The starting design is a 63-residue minibinder modelled against an antibiotic biosynthesis monooxygenase from Pseudomonadota. Its third and fourth helices lie across target helices, a loop and the adjoining strand. All structures and binding effects described here are computed, not measured.

Target sequence: MTLHAFATITPKPAHFDDARAAICNIVQRTRDETGCLAFNLLENRDQGTLHLSENWADRPALDAHYAKDYTKEVFAQYEDWLAEPVAITFMQAVEVA

Starting binder sequence: EELSLDELFRLAREGRPEVREYLREFFRRRGYSEDEARYFANYLQYVRSKEWFEAILRFYLGQ

Structure prediction before any mutation:
């Protein structure tokens, strides 16, 4: 069963550009991972948030993504840069003809 | 039975091979979906500071 996730990342204001750059650096490598169907970085500078719209083929594919060294490095940097932990929502596709 | 935040962080830090599964079950028992529980377990497994580990737990547990 495919996974659809939407994450909200709230950096400390002084680290917004740092947090943004860290994900920009891994977007293409993440899209190249087996089972990555979509990985889209979005920003709302007025509110100071970053967002990820993600689609993964199955749970093992997403688990493997979290185990990548480059993903772990982003999470490690985020311990210093985020104002609050990543908020994530999992959701289902609405089928439309 | 129940574990304190300090005990939970200690288990994660010890690098036990089943820590991710333990964390997944922890969130499942608290009513989180399978997808949420797996995400939270992955997020917590790699956290390096106790302060951030506690912050994540409080954030998701509503404390």
């Amino acid at each position: 069963m495919t996974l659809h996730a939407f994450a909200t990342i709230t950096p400390k204001p002084a680290h917004f550009d740092d947090a943004r750059a860290a994900i920009c650096n891994i977007v293409q490598r993440t899209r190249d991972e087996t089972g990555c169907l979509a990985f889209n970085l979005l920003e709302n500078r007025d509110q100071g948030t970053l967002h990820l719209s993600e689609n993964w083929a199955d749970r093992p594919a997403l688990d493997a993504h979290y185990a990548k060294d480059y993903t772990k490095e982003v999470f490690a940097q985020y311990e210093d840069w985020l104002a609050e932990p990543v908020a994530i929502t999992f959701m289902q596709a609405v089928e439309v003809a | 039975e129940e574990l304190s935040l300090d005990e939970l962080f200690r288990l994660a830090r010890e690098g036990r091979p089943e820590v991710r599964e333990y964390l997944r079950e922890f969130f499942r028992r608290r009513g989180y979906s399978e997808d949420e529980a797996r995400y939270f377990a992955n997020y917590l497994q790699y956290v390096r500071s106790k302060e951030w580990f506690e912050a994540i737990l409080r954030f998701y547990l509503g404390q």

On binder helix 3, Asp35 and Arg38 form salt bridges with target Arg59 and Asp63, respectively. Binder Tyr39, Tyr43 and Tyr46 cover a largely hydrophobic surface that includes target Tyr66, Phe75, Val86 and Ile88, while Arg48 and Ser49 in the following binder loop hydrogen-bond to target Glu79. From binder helix 4, Trp52, Ile56 and Phe59 gather around target Pro85, and Tyr60 hydrogen-bonds to the backbone of target Val86. Each mutant is made from and compared with the reference, the best design up to that point.

Against the target, E36I+R38Y+W52L+Y60F makes for a far worse predicted binder. The mutant has no reliable modelled pose, so its contacts are unknown. The substitutions remove the charge that pairs with target Asp63, the large ring beside target Pro85 and the hydroxyl that bonds to target Val86, any of which could contribute.

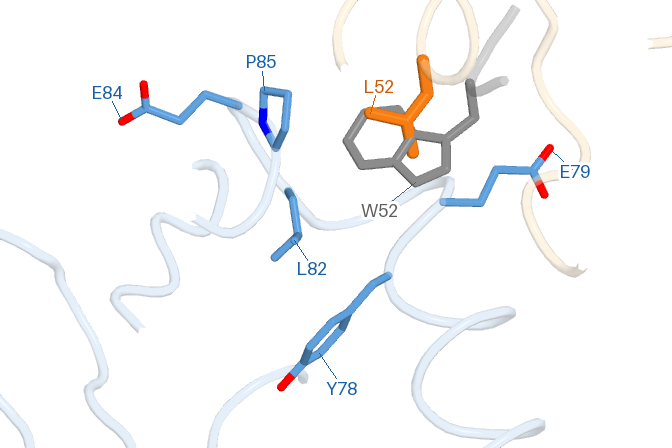
W52L is shown with the old side chain in gray, the new one in orange and target Tyr78, Glu79, Leu82, Glu84 and Pro85 in blue. Dashes in these pictures mark polar contacts in a single prediction; the description keeps to bonds found in a majority of the models.

The predicted effect of E34F+Y39W+V47N+W52Y on affinity is strongly detrimental. Again the binder cannot be placed with confidence. Tryptophan may be too bulky for the space that binder Tyr39 fills among target Tyr66, Ile88 and Phe90, but its effect cannot be separated from the others.

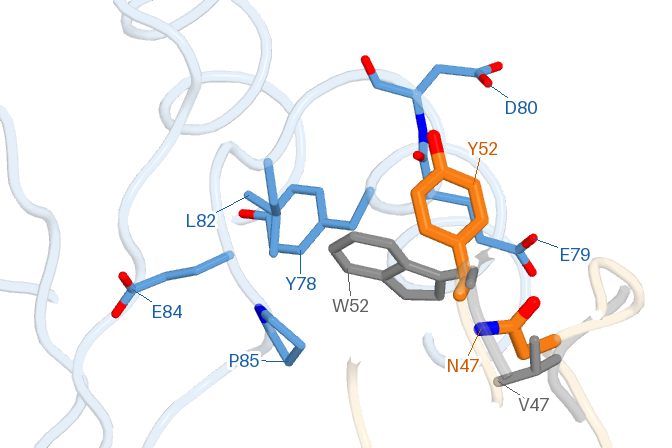
W52Y and V47N are laid onto the reference pose near target Glu79, Asp80 and Pro85.

Introducing W52F+F59R sharply decreases computed affinity. Binder Phe52 still meets target Glu79 and Pro85 but no longer reaches Leu82 or Glu84. The new arginine only grazes target Pro85 and Ala87, where phenylalanine lay closely, suggesting that a flexible, charged side chain covers this patch poorly.

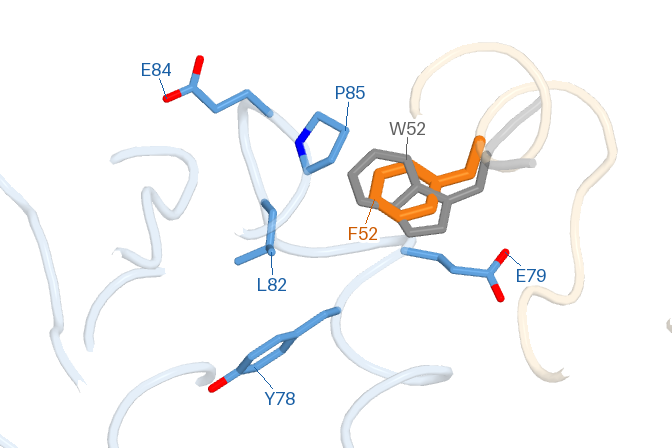
W52F is shown beside target Glu79, Leu82, Glu84 and Pro85.

D35N+F59M amounts to a large downgrade in predicted binding. Binder Asn35 reduces the salt bridge with target Arg59 to a hydrogen bond, and the nearby bridge from binder Arg38 to target Asp63 also disappears. Methionine keeps the partners of binder Phe59. Weaker charge pairing, loss of the flat ring or both may be responsible.

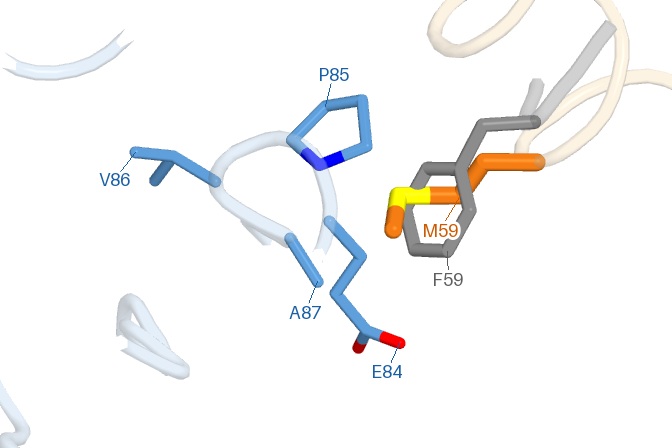
F59M is shown with target Glu84, Pro85, Val86 and Ala87.

F40Y+V47A makes for a better predicted binder. Binder positions 40 and 47 only brush target Ile88 and Glu79, respectively, both before and after, so their own contacts do not explain the gain. Elsewhere, binder Tyr43 gains contact with target Pro85 and binder Tyr46 bonds to the backbone of target Tyr66, while binder Trp52 loses target Leu82 and Glu84. Helix 3 may therefore sit more favorably. This mutant becomes the reference, and both substitutions carry forward.

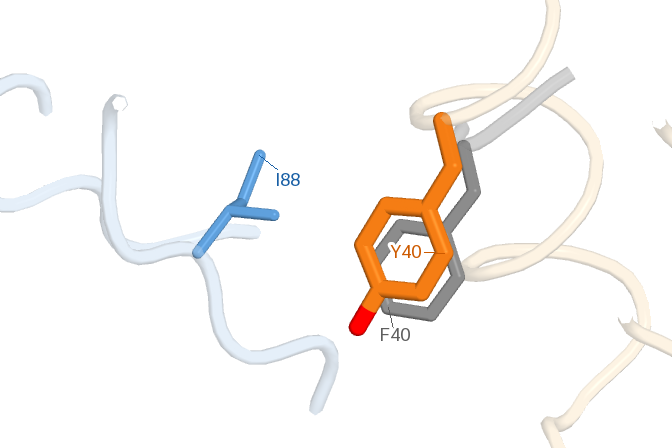
F40Y is shown next to target Ile88.

Essentially no effect on affinity is expected from Y46M+I56V. Binder Met46 still lies against target Lys72 and Phe75, though it loses the bond to the Tyr66 backbone, and binder Val56 still touches target Pro85. Binder Arg48 switches its salt bridge from target Glu73 to Glu79. Both positions appear to tolerate another hydrophobic side chain that preserves packing, but neither substitution is retained.

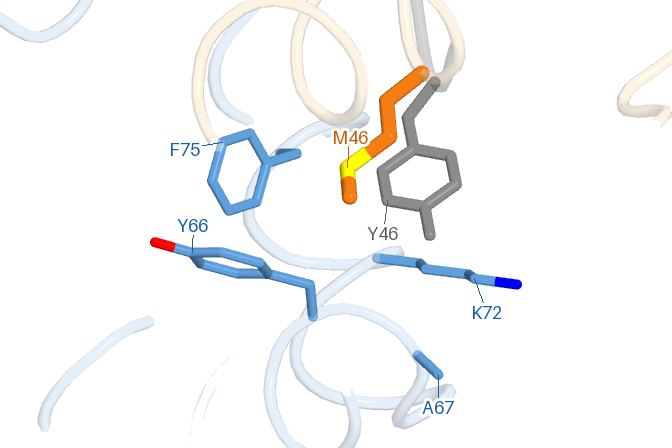
Y46M is shown among target Tyr66, Ala67, Lys72 and Phe75.

Introducing V19A+R38E+Y43L+I56A lowers predicted affinity. Binder Glu38 puts a negative charge near target Asp63, where arginine made a salt bridge. Binder Leu43 keeps target Phe75 and Tyr78 but loses Pro85 and the Val86 backbone bond. These seem likelier causes than the binder alanines, since Ala56 still reaches target Pro85 and position 19 lies outside the interface.

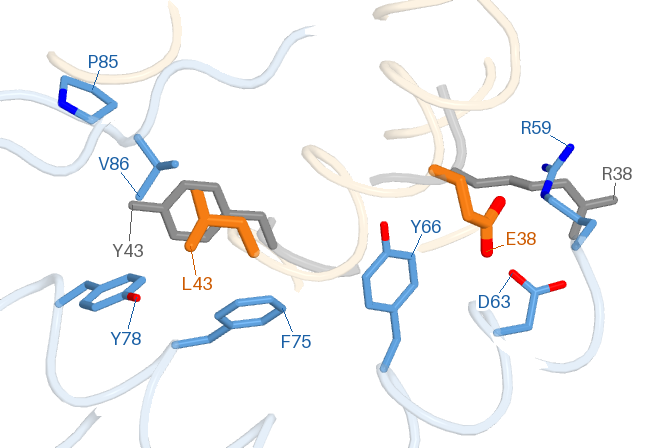
Y43L and R38E are shown with target Arg59, Asp63, Tyr66, Phe75 and Val86.

S49L+F59L represents a large downgrade in modelled binding. Binder Leu49 preserves the backbone hydrogen bond to target Glu79 but has no hydroxyl to make the side-chain bond. Binder Leu59 touches target Pro85 without extending to Glu84 or Ala87. Hydrophobic character alone seems not to replace what serine and phenylalanine together supply.

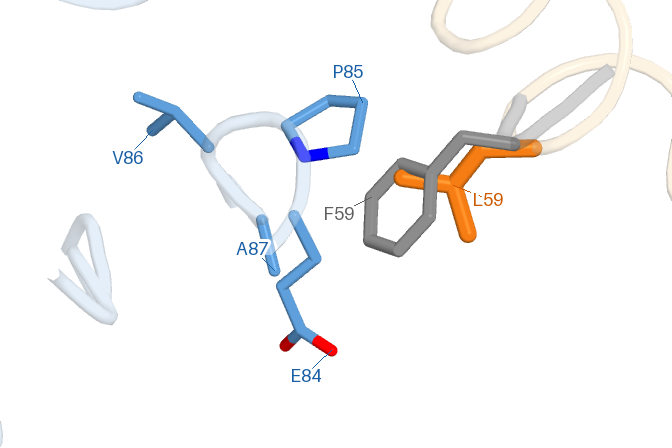
F59L is shown beside target Glu84, Pro85 and Ala87.

Against the target, D35L+R48V+S49Y+F59Y is predicted to make a much poorer binder. No dependable pose emerges. The mutant lacks the charges that pair with target Arg59 and Glu73, as well as the serine that bonds to target Glu79, so it says little about tyrosine at binder position 59 by itself.

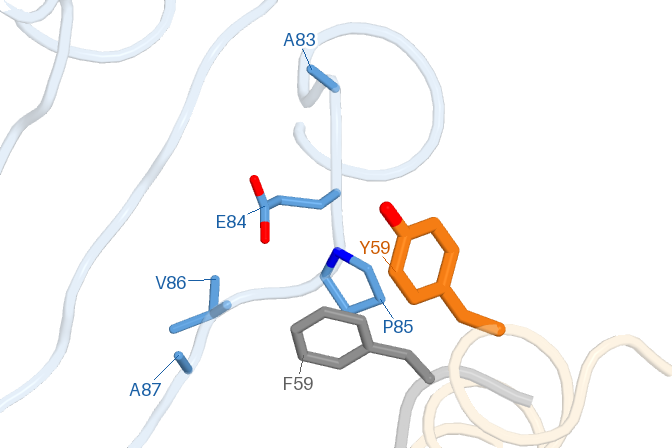
F59Y is shown along the target segment from Ala83 to Ala87.

The computed effect of D35F+F59M on affinity is severely detrimental. Binder Phe35 rests against target Leu3, Arg59 and Phe90 but forfeits the salt bridge, while methionine again keeps the partners of binder Phe59. As with D35N+F59M, the carboxylate and the ring are lost together, and the added nonpolar contact apparently does not compensate.

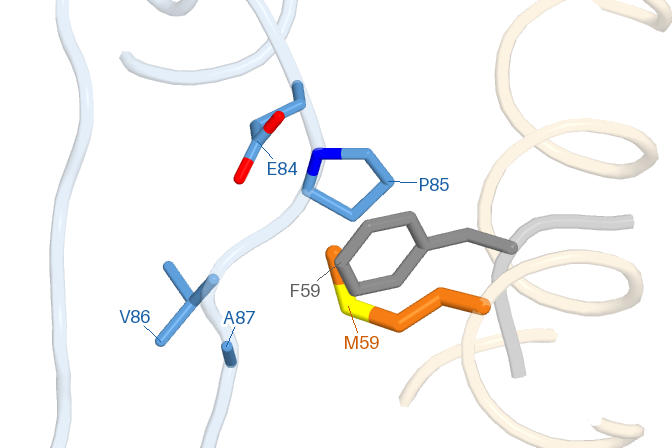
F59M is shown near target Glu84, Pro85 and Ala87.

Introducing D35Y+S49Q decreases expected affinity. Binder Tyr35 likewise trades the salt bridge for packing against target Leu3 and Arg59. Binder Gln49 keeps its backbone bond to target Glu79, but its side chain bonds to target Asp80 instead. The loss is milder than with D35F+F59M, which is consistent with a benefit from keeping binder Phe59.

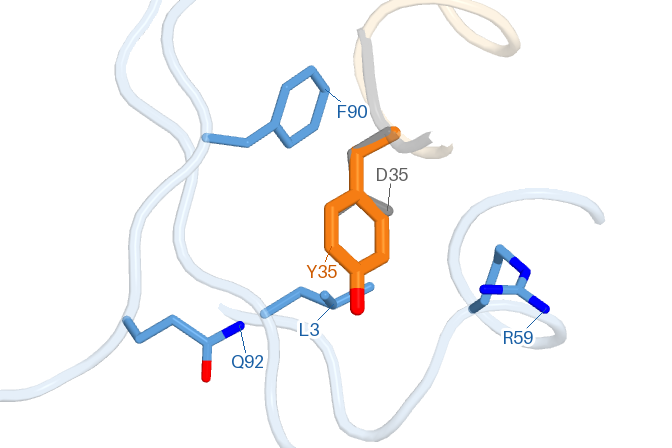
D35Y is shown among target Leu3, Arg59, Phe90 and Gln92.

E36R+Y43Q+I56Y+F59D is a major downgrade in predicted binding. Of the target residues that binder Tyr43 touches, glutamine retains only Phe75, and binder Asp59 makes no lasting contact, plausibly because a carboxylate suits neither nonpolar Pro85 nor acidic Glu84 on the target. Binder Tyr56 stays on that proline and binder Arg36 gains a bond to the backbone of target Ile88, evidently without offsetting the losses.

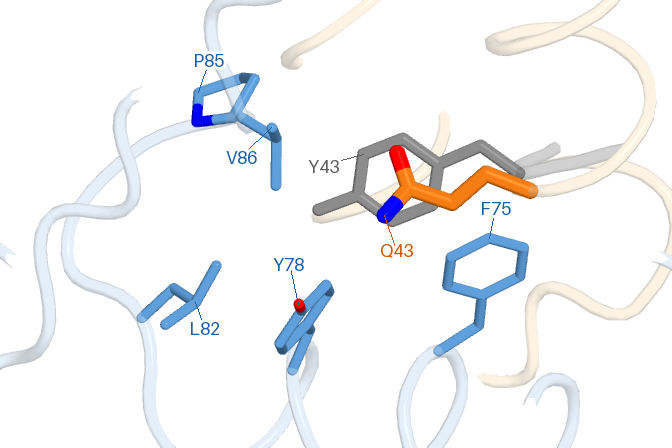
Y43Q is shown with target Phe75, Tyr78, Pro85 and Val86.

R38D+N42H+W52F+F59R makes for a far weaker binder in the model. Binder Asp38 faces the like charge of target Asp63, binder Phe52 loses target Pro85, and binder His42 stays against target Tyr66. The new arginine forms a salt bridge with target Glu84 but gives up Ala87. Repulsion and reduced packing probably outweigh the new charge pairing.

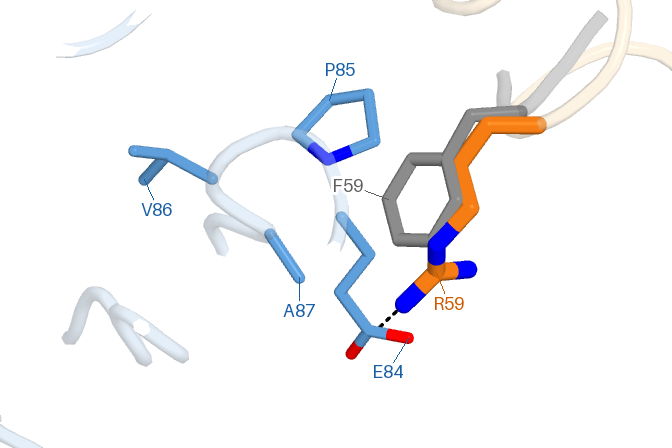
F59R is shown beside target Glu84, Pro85 and Ala87.

The expected effect of W52I+F59R on affinity is highly unfavorable. The model does not settle on a bound arrangement. Both aromatic rings that flank target Pro85 in the reference are gone. Because W52F+F59R still yields a pose, albeit in the starting background, a ring at binder position 52 may help to seat helix 4.

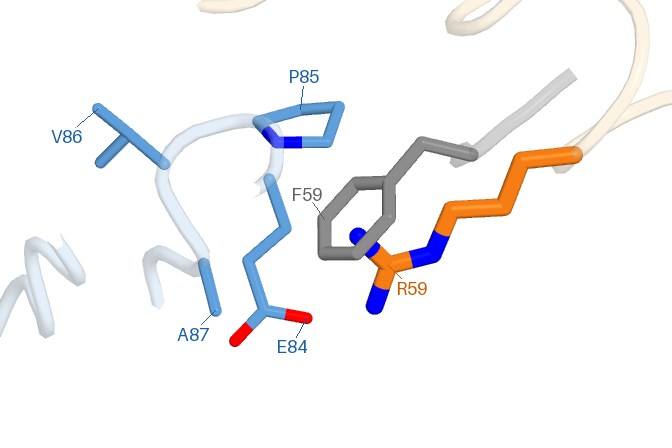
F59R is shown with the target segment from Glu84 to Ala87.

Introducing E36D+A47M reduces modelled affinity. The shorter binder Asp36 largely loses the contact that glutamate makes with target Phe90. Binder Met47 newly reaches target Phe75, but binder Tyr46 loses its backbone partner and binder Phe59 loses target Glu84. Added bulk at position 47 may shift the binder, although the shortened acid could equally be responsible.

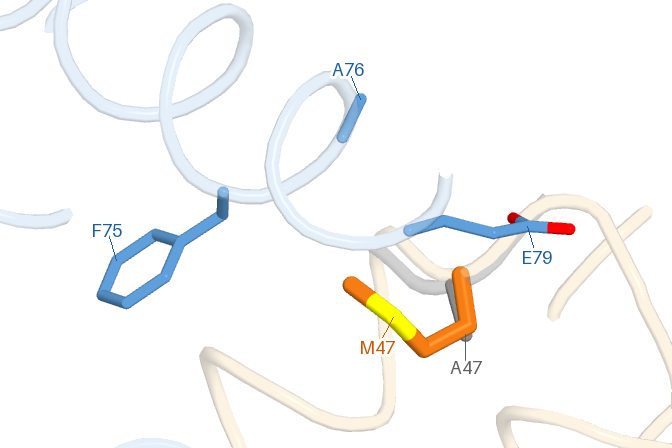
A47M is shown near target Phe75, Ala76 and Glu79.

Y43R+W52V+F59Q+Y60L can be read as a steep downgrade in computed binding. The placement of this mutant is too uncertain to assign contacts. Every substitution removes an aromatic side chain that meets target Pro85 or Val86, suggesting that these rings collectively anchor the binder.

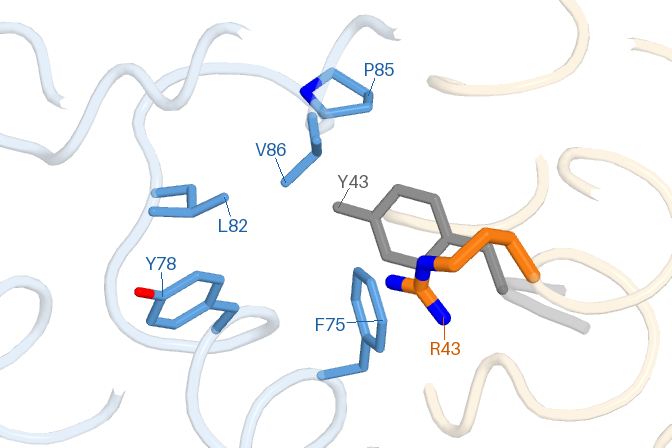
Y43R is shown among target Phe75, Tyr78, Pro85 and Val86.

Against the target, R24I+E51R+W52Y+A55K makes for a better predicted binder. Binder Tyr52 lies against target Tyr78 and Glu79, whereas tryptophan met Glu79 and Pro85. Binder Lys55 covers target Pro85, which alanine scarcely reached, and hydrogen-bonds to the backbone of target Ala83, while binder Ile56 leaves the proline. Binder positions 24 and 51 make no persistent target contact before or after, though Arg51 may complement the acidic surface from a distance. Tyrosine and lysine plausibly share this surface well, but no substitution is tested alone. All four carry forward in the new reference.

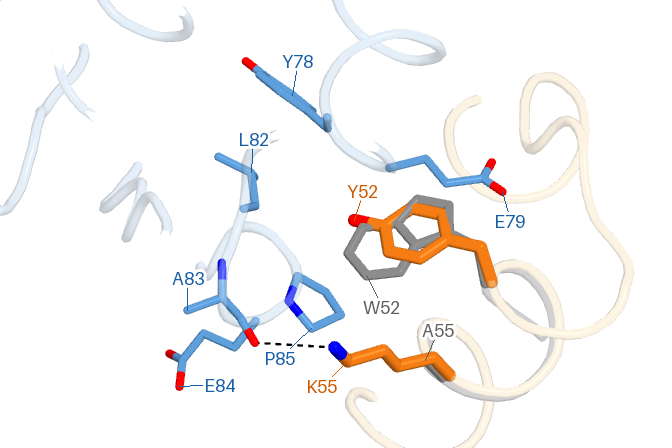
W52Y and A55K are shown with target Tyr78, Glu79, Ala83 and Pro85.

The predicted effect of P17E+Y52W on affinity is detrimental. Binder Trp52 keeps target Tyr78 and Glu79, and both it and binder Ile56 regain target Pro85, so the contacts do not account for the decline. Tyrosine may fit better beside binder Lys55, or replacing Pro17, away from the interface in helix 2, may affect the binder's own fold.

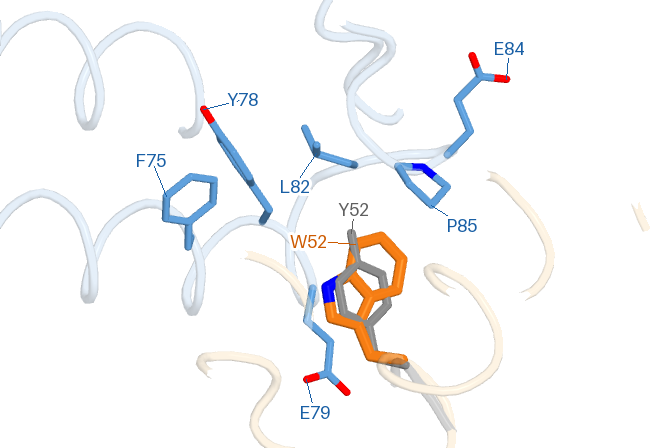
Y52W is shown beside target Tyr78, Glu79 and Pro85.

The best design overall carries R24I+F40Y+V47A+E51R+W52Y+A55K. It is predicted to bind far better than the starting design, and its interface is modelled with confidence.

Final binder sequence: EELSLDELFRLAREGRPEVREYLIEFFRRRGYSEDEARYYANYLQYARSKRYFEKILRFYLGQ

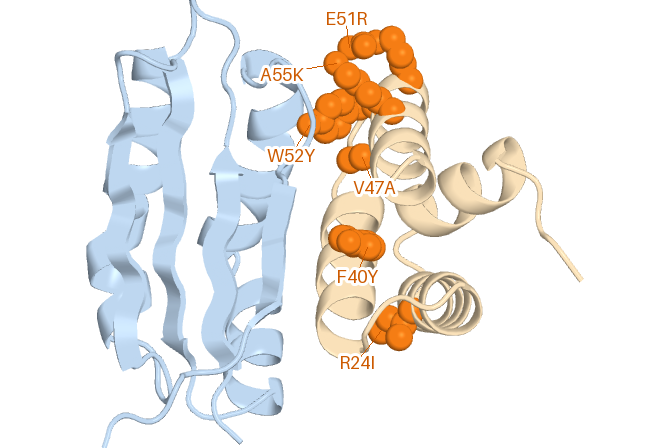
The whole final complex is shown with the target in pale blue, the binder in pale orange and the side chains that differ from the start as orange spheres.

For this target, the predictions favor an aromatic binding face bordered by matched charges, although each positional preference is inferred from combined substitutions. Binder Tyr39 and Tyr43 cover the surface around target Phe75 and Val86, with binder Tyr43 and Tyr60 hydrogen-bonding to the backbone of that valine. Binder Phe59 covers target Glu84, Pro85 and Ala87, and every mutant that replaces it shows a large predicted loss. The favored polar residues are an acid at binder position 35 for target Arg59, a base at 38 for target Asp63, and the binder's Arg48 and Ser49 for target Glu73 and Glu79.

Predicted gains come with binder Tyr40 and a small Ala47 together, and with Tyr52 and Lys55 alongside Ile24 and Arg51. Binder positions 46 and 56 tolerate methionine and valine. The predictions disfavor placing an acid opposite target Asp63, trading the salt bridge to target Arg59 for nonpolar bulk, enlarging binder Ser49, and stripping aromatic rings from around target Pro85 and Val86.